User: Here are a Streptomyces winged helix-turn-helix domain-containing protein and an antibody Fv designed against it.

Target: MPRSLETLLGRPRAQILALLSEPASTTELAHRLNVSPPAVSQHLSVLAAAHLVDRTRHGRHVHYRQSPLGAALHTAQNDPPPHP

Starting design: VH: QVQLLESGGKLVKPGGSLRLSCAASGFTFSEYAMIWIRQAPGKGLEWISYIFPYRNYKIYADSLMGRFTISRDNAKNSLYLQMNSLRTEDTAVYYCARLDELEIPGGGPVALFEHWGQGTLVTVSS VL: DIVMTQSPLSLPVTPGEPASISCRSSQSLVDSNGKNYLEWYLQKPGQSPQLLIYLASNRFSGVPDRFSGSGSGTDFTLKISRVEAEDAGVYYCMQVFSPKITFGGGTKVEIK

Structure prediction before any mutation:
Amino acid sequence: MPRSLETLLGRPRAQILALLSEPASTTELAHRLNVSPPAVSQHLSVLAAAHLVDRTRHGRHVHYRQSPLGAALHTAQNDPPPHP
Amino acid sequence: QVQLLESGGKLVKPGGSLRLSCAASGFTFSEYAMIWIRQAPGKGLEWISYIFPYRNYKIYADSLMGRFTISRDNAKNSLYLQMNSLRTEDTAVYYCARLDELEIPGGGPVALFEHWGQGTLVTVSS
Amino acid sequence: DIVMTQSPLSLPVTPGEPASISCRSSQSLVDSNGKNYLEWYLQKPGQSPQLLIYLASNRFSGVPDRFSGSGSGTDFTLKISRVEAEDAGVYYCMQVFSPKITFGGGTKVEIK
């Protein structure tokens, strides 16, 4: 049975992983989480070291997204059932 | 090679509306976050809004009170600012800029603004 | 919001002399790795701003070595070792520690 990612990763990292189902930059994530860009970068470093997120750089932009492992972990946490 | 060109600034009356445009060239516009920044005459620079690529997430300065809307059209390589309920304090030169993220050793990327347009003047006066 | 305060507001400088501009933030801009999220921009007359310094002390590509940035935490300085006529304009500090970026009020450097 999947476990809550907040319990496993802590709230900020679980929120970042969920948001990264589509690509986002540190600036976008910082605003969504109401924290500083440096704090987001620290969380992303931990998630990247665990192979849960991938970093992509093209020219002068850098974006993060779920890795295949990160996407599988997010999906396995028992997505909320459909609400009628 | 990167070029940004604002247009649409003109004289409008208080309570009026105006749409600004920013035409982009020389880079893959759809992959970059874009920003509007303004400068009132004889005053400093003030951030207005970001728009991020992919999901078009938008952030606004609190001082705007929902009167401005940022948007983009990736097919036209264009950024827009719709300004409503204009006030005299909205009188400014409006700049668009591209958000760049420079990688630093041992850390995450840092946001910076290398490429700006030349600005377009909006005057709000009776 | 993080308030950025610059001084002086105006700085007349004789060509070839040094100039020093101060920027103070209402809260610390340093991260846990010691990086200071402060930038300096120059706006020459009739032009848009141009980036000079990032992370408080790093010169951006193409910026002459006469420009140097220093400081940490809440106090930052931009120095021009020998001012040239082309250095005239308004200098702004800007913080990127918050996604809600803010600028200082500007320091006008005039060549006399």

How does the antibody sit?

Expert: All structures and binding outcomes here are computed predictions, not experimental measurements. Numbering is sequential along each chain.

Heavy-chain Phe52, Arg55 and Tyr57 meet the target helix around Glu28, while acidic CDR-H3 residues pair with target Arg55 and Arg60. Light-chain Tyr37 and Phe97 rest against target Pro38.

User: What does light-chain P99L do?

Expert: It gives a predicted loss. Proline lies against target Ala30, His31 and Pro37. Leucine keeps His31 but trades the others for Thr27, which may be a poorer fit.

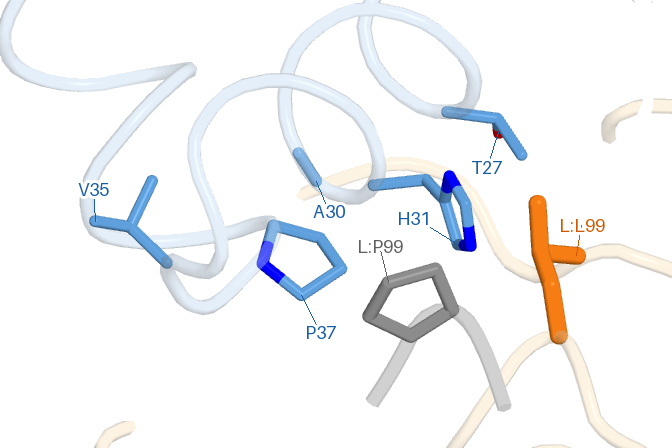
Light-chain P99L, with the old side chain gray, the new one orange, and target residues including Thr27, His31 and Pro37 blue. The close-ups each come from a single predicted structure, whose polar contacts are dashed; the text goes by what most predictions agree on, which may be fewer bonds.

User: And heavy-chain F52N + L102Q?

Expert: The predicted loss is large. Phe52 covers target Thr27 and Glu28, whereas asparagine only hydrogen-bonds to Glu28. Position 102 grazes target Arg60 either way. The missing ring is a plausible cause, though neither substitution is isolated.

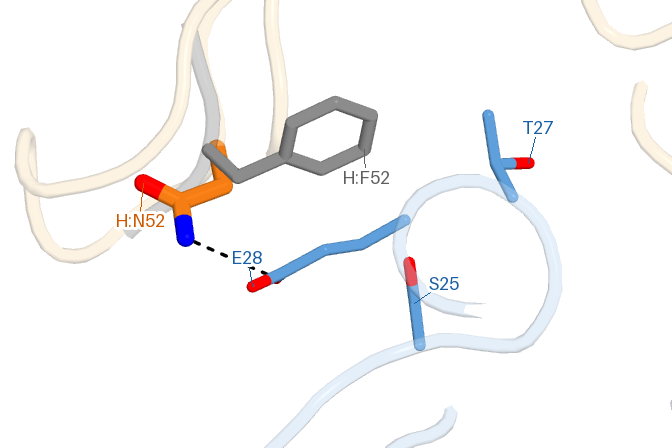
Heavy-chain F52N beside target Thr27 and Glu28.

User: Light-chain P99R?

Expert: This is also a large predicted loss. Arginine keeps target Ala30 and His31, leaves Pro37 and hydrogen-bonds to Asn34. Heavy-chain Asp100 loses its salt bridge to target Arg60, but the contacts do not clearly explain so steep a drop.

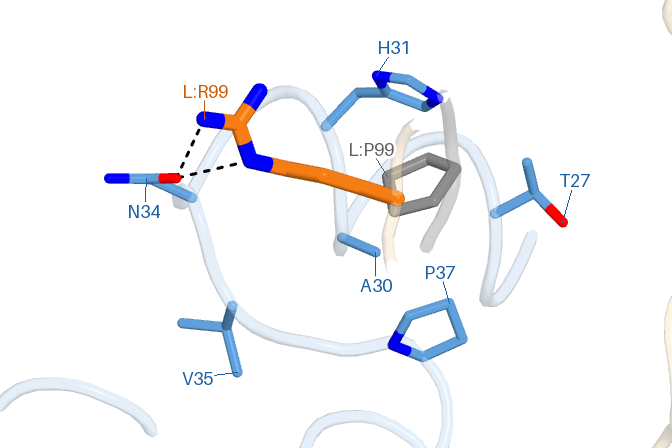
Light-chain P99R near target His31, Asn34 and Pro37.

User: What about heavy-chain E31S?

Expert: Predicted binding is about the same. Glutamate's contacts with target His61 give way to a backbone hydrogen bond, suggesting the acid is dispensable.

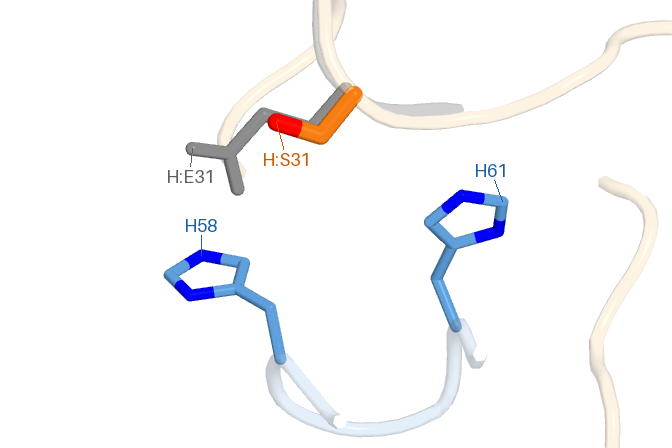
Heavy-chain E31S with target His58 and His61.

User: Heavy-chain E103W?

Expert: The prediction hardly moves. Tryptophan leans on target Arg55 instead of forming a salt bridge, keeps Val62 and leaves Arg57. Its broad surface may offset the lost charge pair.

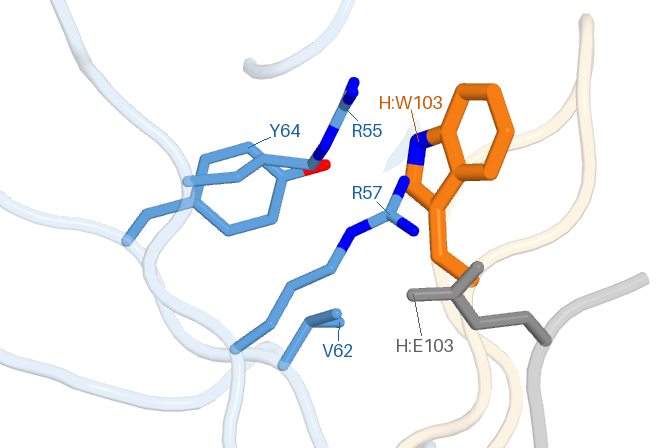
Heavy-chain E103W near target Arg55, Arg57 and Val62.

User: How does heavy-chain G108Q + light-chain Y37I fare?

Expert: This mutant suffers a large predicted loss. Glutamine hydrogen-bonds to target Ser41, which glycine scarcely reaches, but isoleucine loses tyrosine's contact with target Pro38. That loss may outweigh the new bond.

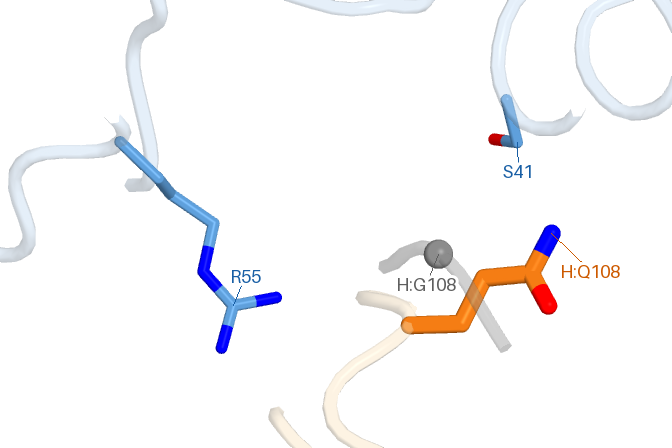
Heavy-chain G108Q with target Ser41 and Arg55.

User: Heavy-chain A111L + E114Y?

Expert: That brings a predicted loss. Leucine meets target Thr27 more fully than alanine, while tyrosine gives up glutamate's salt bridge to target Arg60. Either substitution could be responsible.

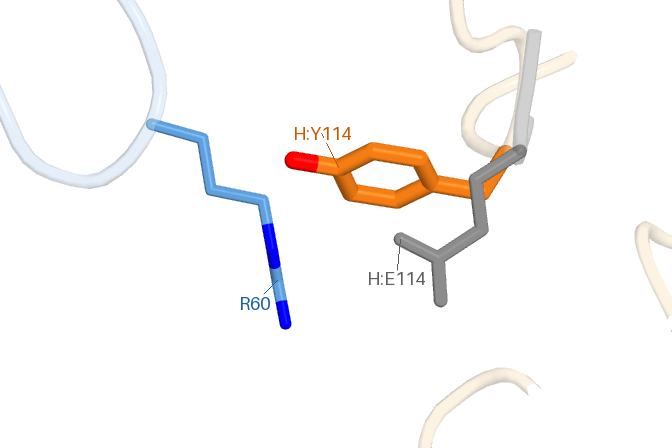
Heavy-chain E114Y beside target Arg60.

User: And heavy-chain P109T?

Expert: It yields a predicted gain and becomes the current lead. Threonine retains proline's contact with target Val62 and adds a hydrogen bond to Thr26, so a small polar side chain seems to suit this spot. Contacts also shift elsewhere, with heavy-chain Phe52 reaching target His31.

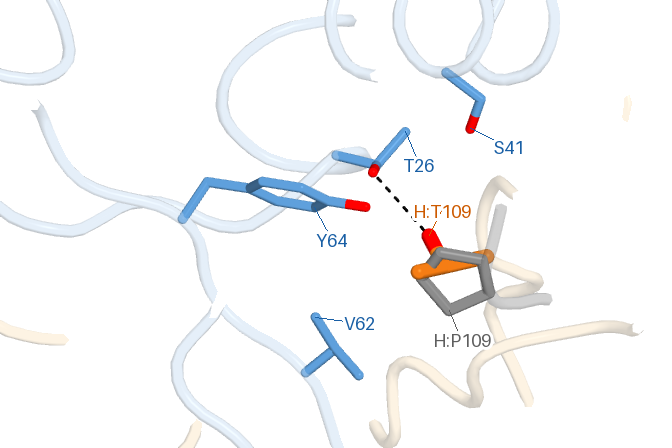
Heavy-chain P109T near target Thr26 and Val62.

User: Heavy-chain Y57F?

Expert: It is level with the current lead in the predictions. Both rings lie against target Glu28 and Arg32, and phenylalanine adds His31. The hydroxyl appears unnecessary.

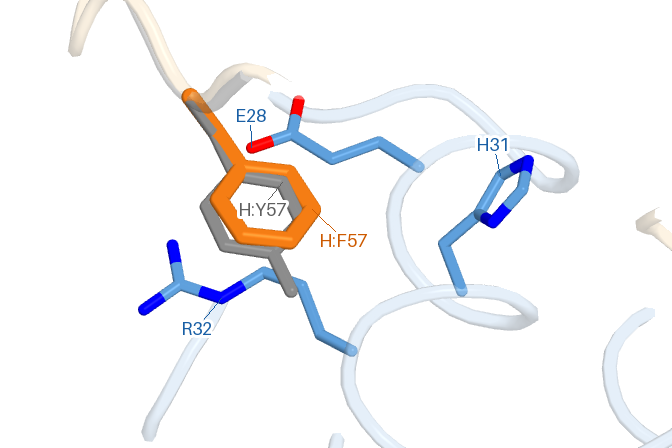
Heavy-chain Y57F with target Glu28, His31 and Arg32.

User: What does heavy-chain F52Y do?

Expert: It makes little predicted difference. The ring still covers target Thr27, Glu28 and His31. New hydrogen bonds to Thr27 and His31 may only repay the cost of taking the hydroxyl out of water.

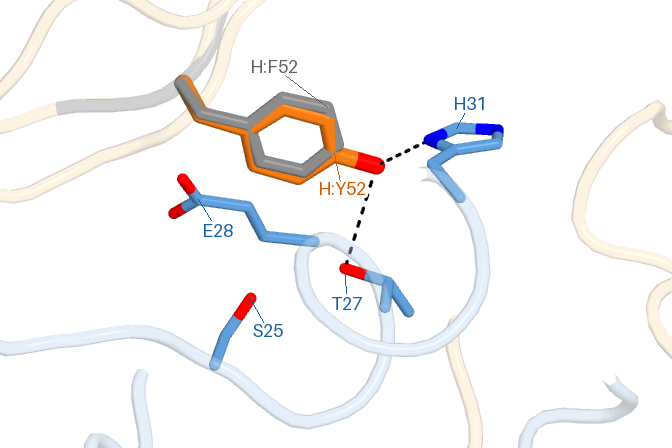
Heavy-chain F52Y beside target Thr27, Glu28 and His31.

User: Heavy-chain Y32H + light-chain S98A?

Expert: Again, the prediction is essentially unchanged. Histidine rests on target His61 as tyrosine does, and light-chain position 98 only brushes target Pro37 with either residue.

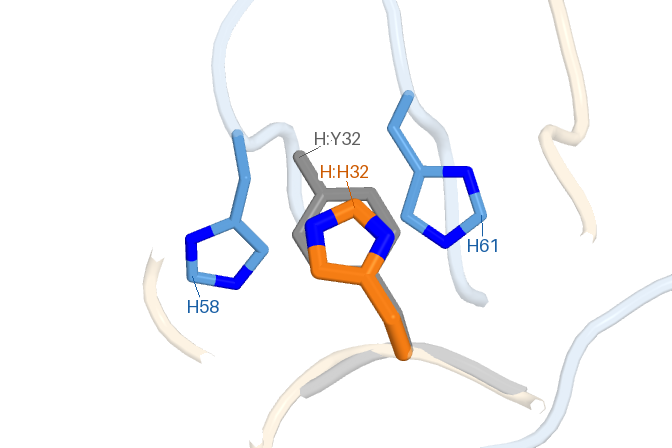
Heavy-chain Y32H near target His58 and His61.

User: How about heavy-chain Y50K?

Expert: Neither a gain nor a loss is predicted. Lysine hydrogen-bonds to target His31, which tyrosine hardly contacts, but ordering a flexible side chain may cancel the benefit. The current lead still carries only heavy-chain P109T.

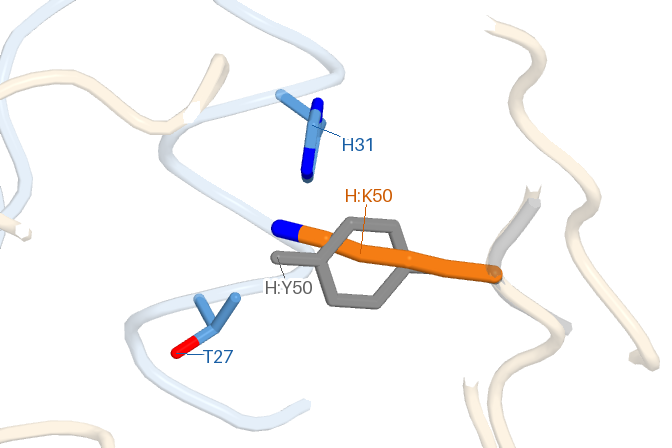
Heavy-chain Y50K with target Thr27 and His31.

User: Heavy-chain T109V + light-chain P99G?

Expert: The result is a predicted loss. Valine touches target Thr26 and Val62 but cannot make threonine's hydrogen bond. Glycine keeps a backbone bond to target His31 while shedding proline's packing against Ala30, His31 and Val35. Both could contribute.

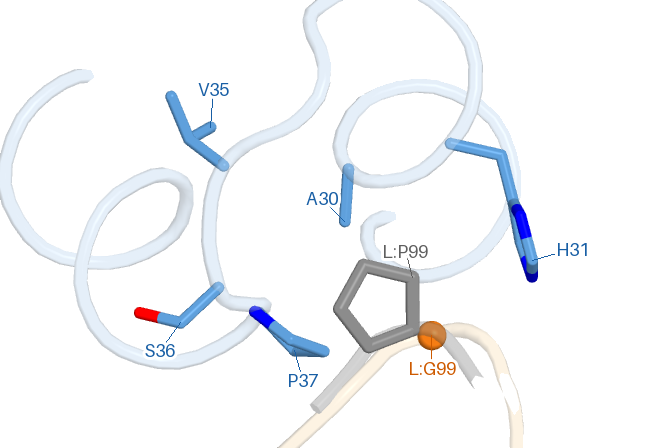
Light-chain P99G near target Ala30, His31 and Val35.

User: And light-chain P99R + K100L?

Expert: This mutant shows a predicted gain and becomes the current lead. Arginine keeps target Ala30 and His31, exchanging Val35 for a hydrogen bond to Asn34. Position 100 only skims target His31 before and after.

Arginine makes the same contacts in the unfavorable P99R mutant, so they cannot explain the reversal. The difference may lie in light-chain Leu100, which removes a neighboring positive charge, in heavy-chain Thr109, or in both.

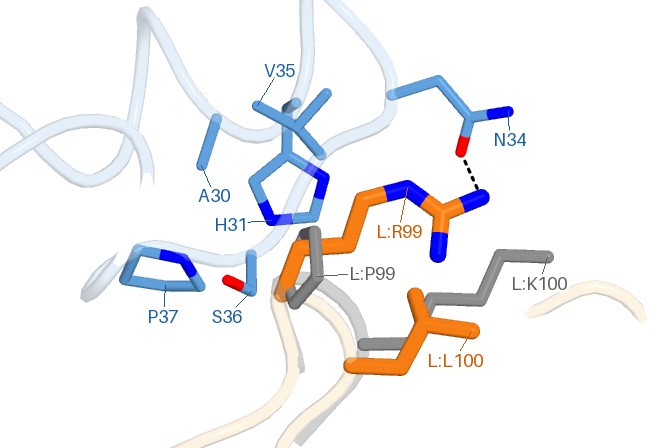
Light-chain P99R + K100L beside target Ala30, His31 and Asn34.

User: Heavy-chain L102Y + G108L?

Expert: The pair brings a predicted gain, and both join the current lead. Tyrosine preserves leucine's contact with target Arg60 and adds a hydrogen bond to it. Leu108 settles against target Ser41, which glycine only grazes. Fuller contact at either site could account for the result.

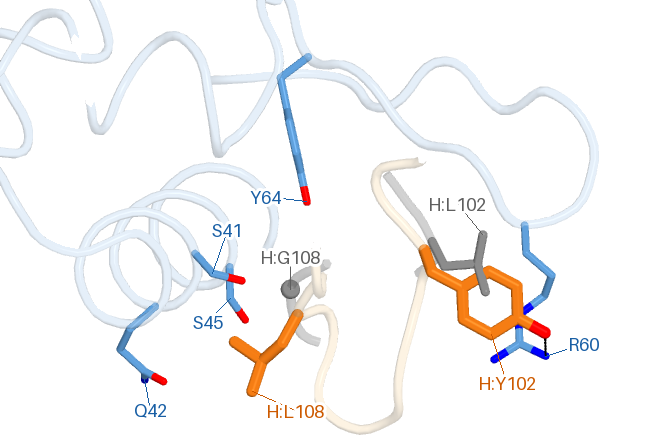
Heavy-chain L102Y + G108L with target Ser41, Ser45 and Arg60.

User: What about heavy-chain E31Y + light-chain Y37L?

Expert: A large predicted loss follows. Heavy-chain Tyr31 keeps target His58 and adds His61, while light-chain Leu37 keeps target Pro38 and adds Ser36. Those contacts do not explain it, although heavy-chain Tyr32 loses target His61. Both mutants replacing light-chain Tyr37 fare badly, hinting that its ring matters.

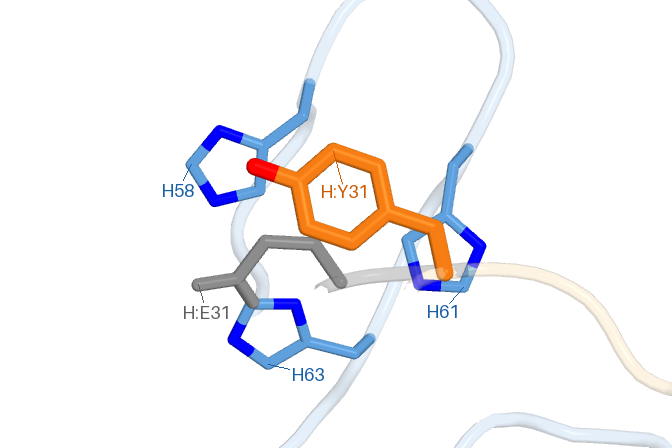
Heavy-chain E31Y near target His58, His61 and His63.

User: Heavy-chain E101D?

Expert: Predicted binding holds about steady, and the current lead keeps glutamate. Aspartate preserves the hydrogen bonds to target Ser25 and Thr27 and the backbone bonds to His61 and Val62, so the shorter acid apparently reaches far enough.

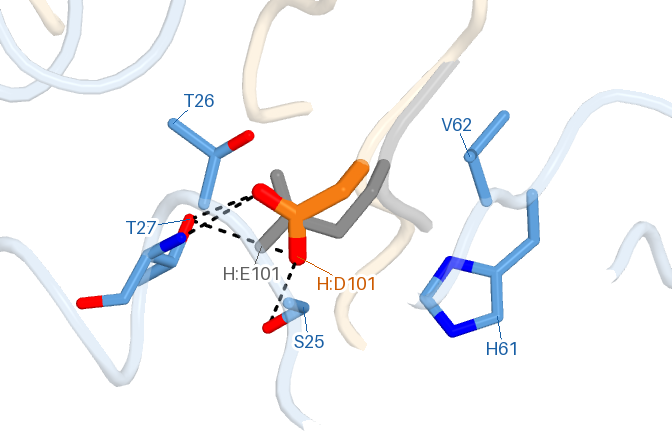
Heavy-chain E101D with target Ser25, Thr27, His61 and Val62.

User: Which design is best overall?

Expert: The one with heavy-chain L102Y + G108L + P109T and light-chain P99R + K100L. It has a confidently modelled interface and a large predicted gain over the start.

Final design: VH: QVQLLESGGKLVKPGGSLRLSCAASGFTFSEYAMIWIRQAPGKGLEWISYIFPYRNYKIYADSLMGRFTISRDNAKNSLYLQMNSLRTEDTAVYYCARLDEYEIPGGLTVALFEHWGQGTLVTVSS VL: DIVMTQSPLSLPVTPGEPASISCRSSQSLVDSNGKNYLEWYLQKPGQSPQLLIYLASNRFSGVPDRFSGSGSGTDFTLKISRVEAEDAGVYYCMQVFSRLITFGGGTKVEIK

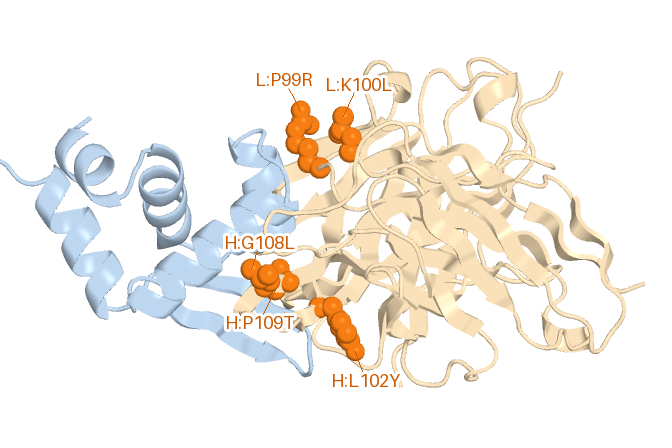
The final complex, with the target pale blue, the binder pale orange and side chains that differ from the start as orange spheres.

User: What does this target want from a binder?

Expert: The predictions favor a CDR-H3 that spans several target patches. Heavy-chain position 101 takes either acid to bond with target Ser25 and Thr27, while threonine at 109, the clearest individual gain, links target Thr26 and Val62. Heavy-chain Tyr102 and Leu108, favored as a pair, reach target Arg60 and Ser41.

Along the target helix around Glu28, phenylalanine or tyrosine suits heavy-chain positions 52 and 57, and heavy-chain Arg55, never varied, supplies a salt bridge. Light-chain Arg99 is favored near target Asn34, but only as seen alongside light-chain Leu100 and heavy-chain Thr109.

The predictions discourage leucine or arginine at light-chain 99 as a lone change to the start. They also argue against removing the rings of heavy-chain Phe52 and light-chain Tyr37, though that evidence comes from paired substitutions. Extra hydrogen bonds to target His31 bring no predicted gain by themselves.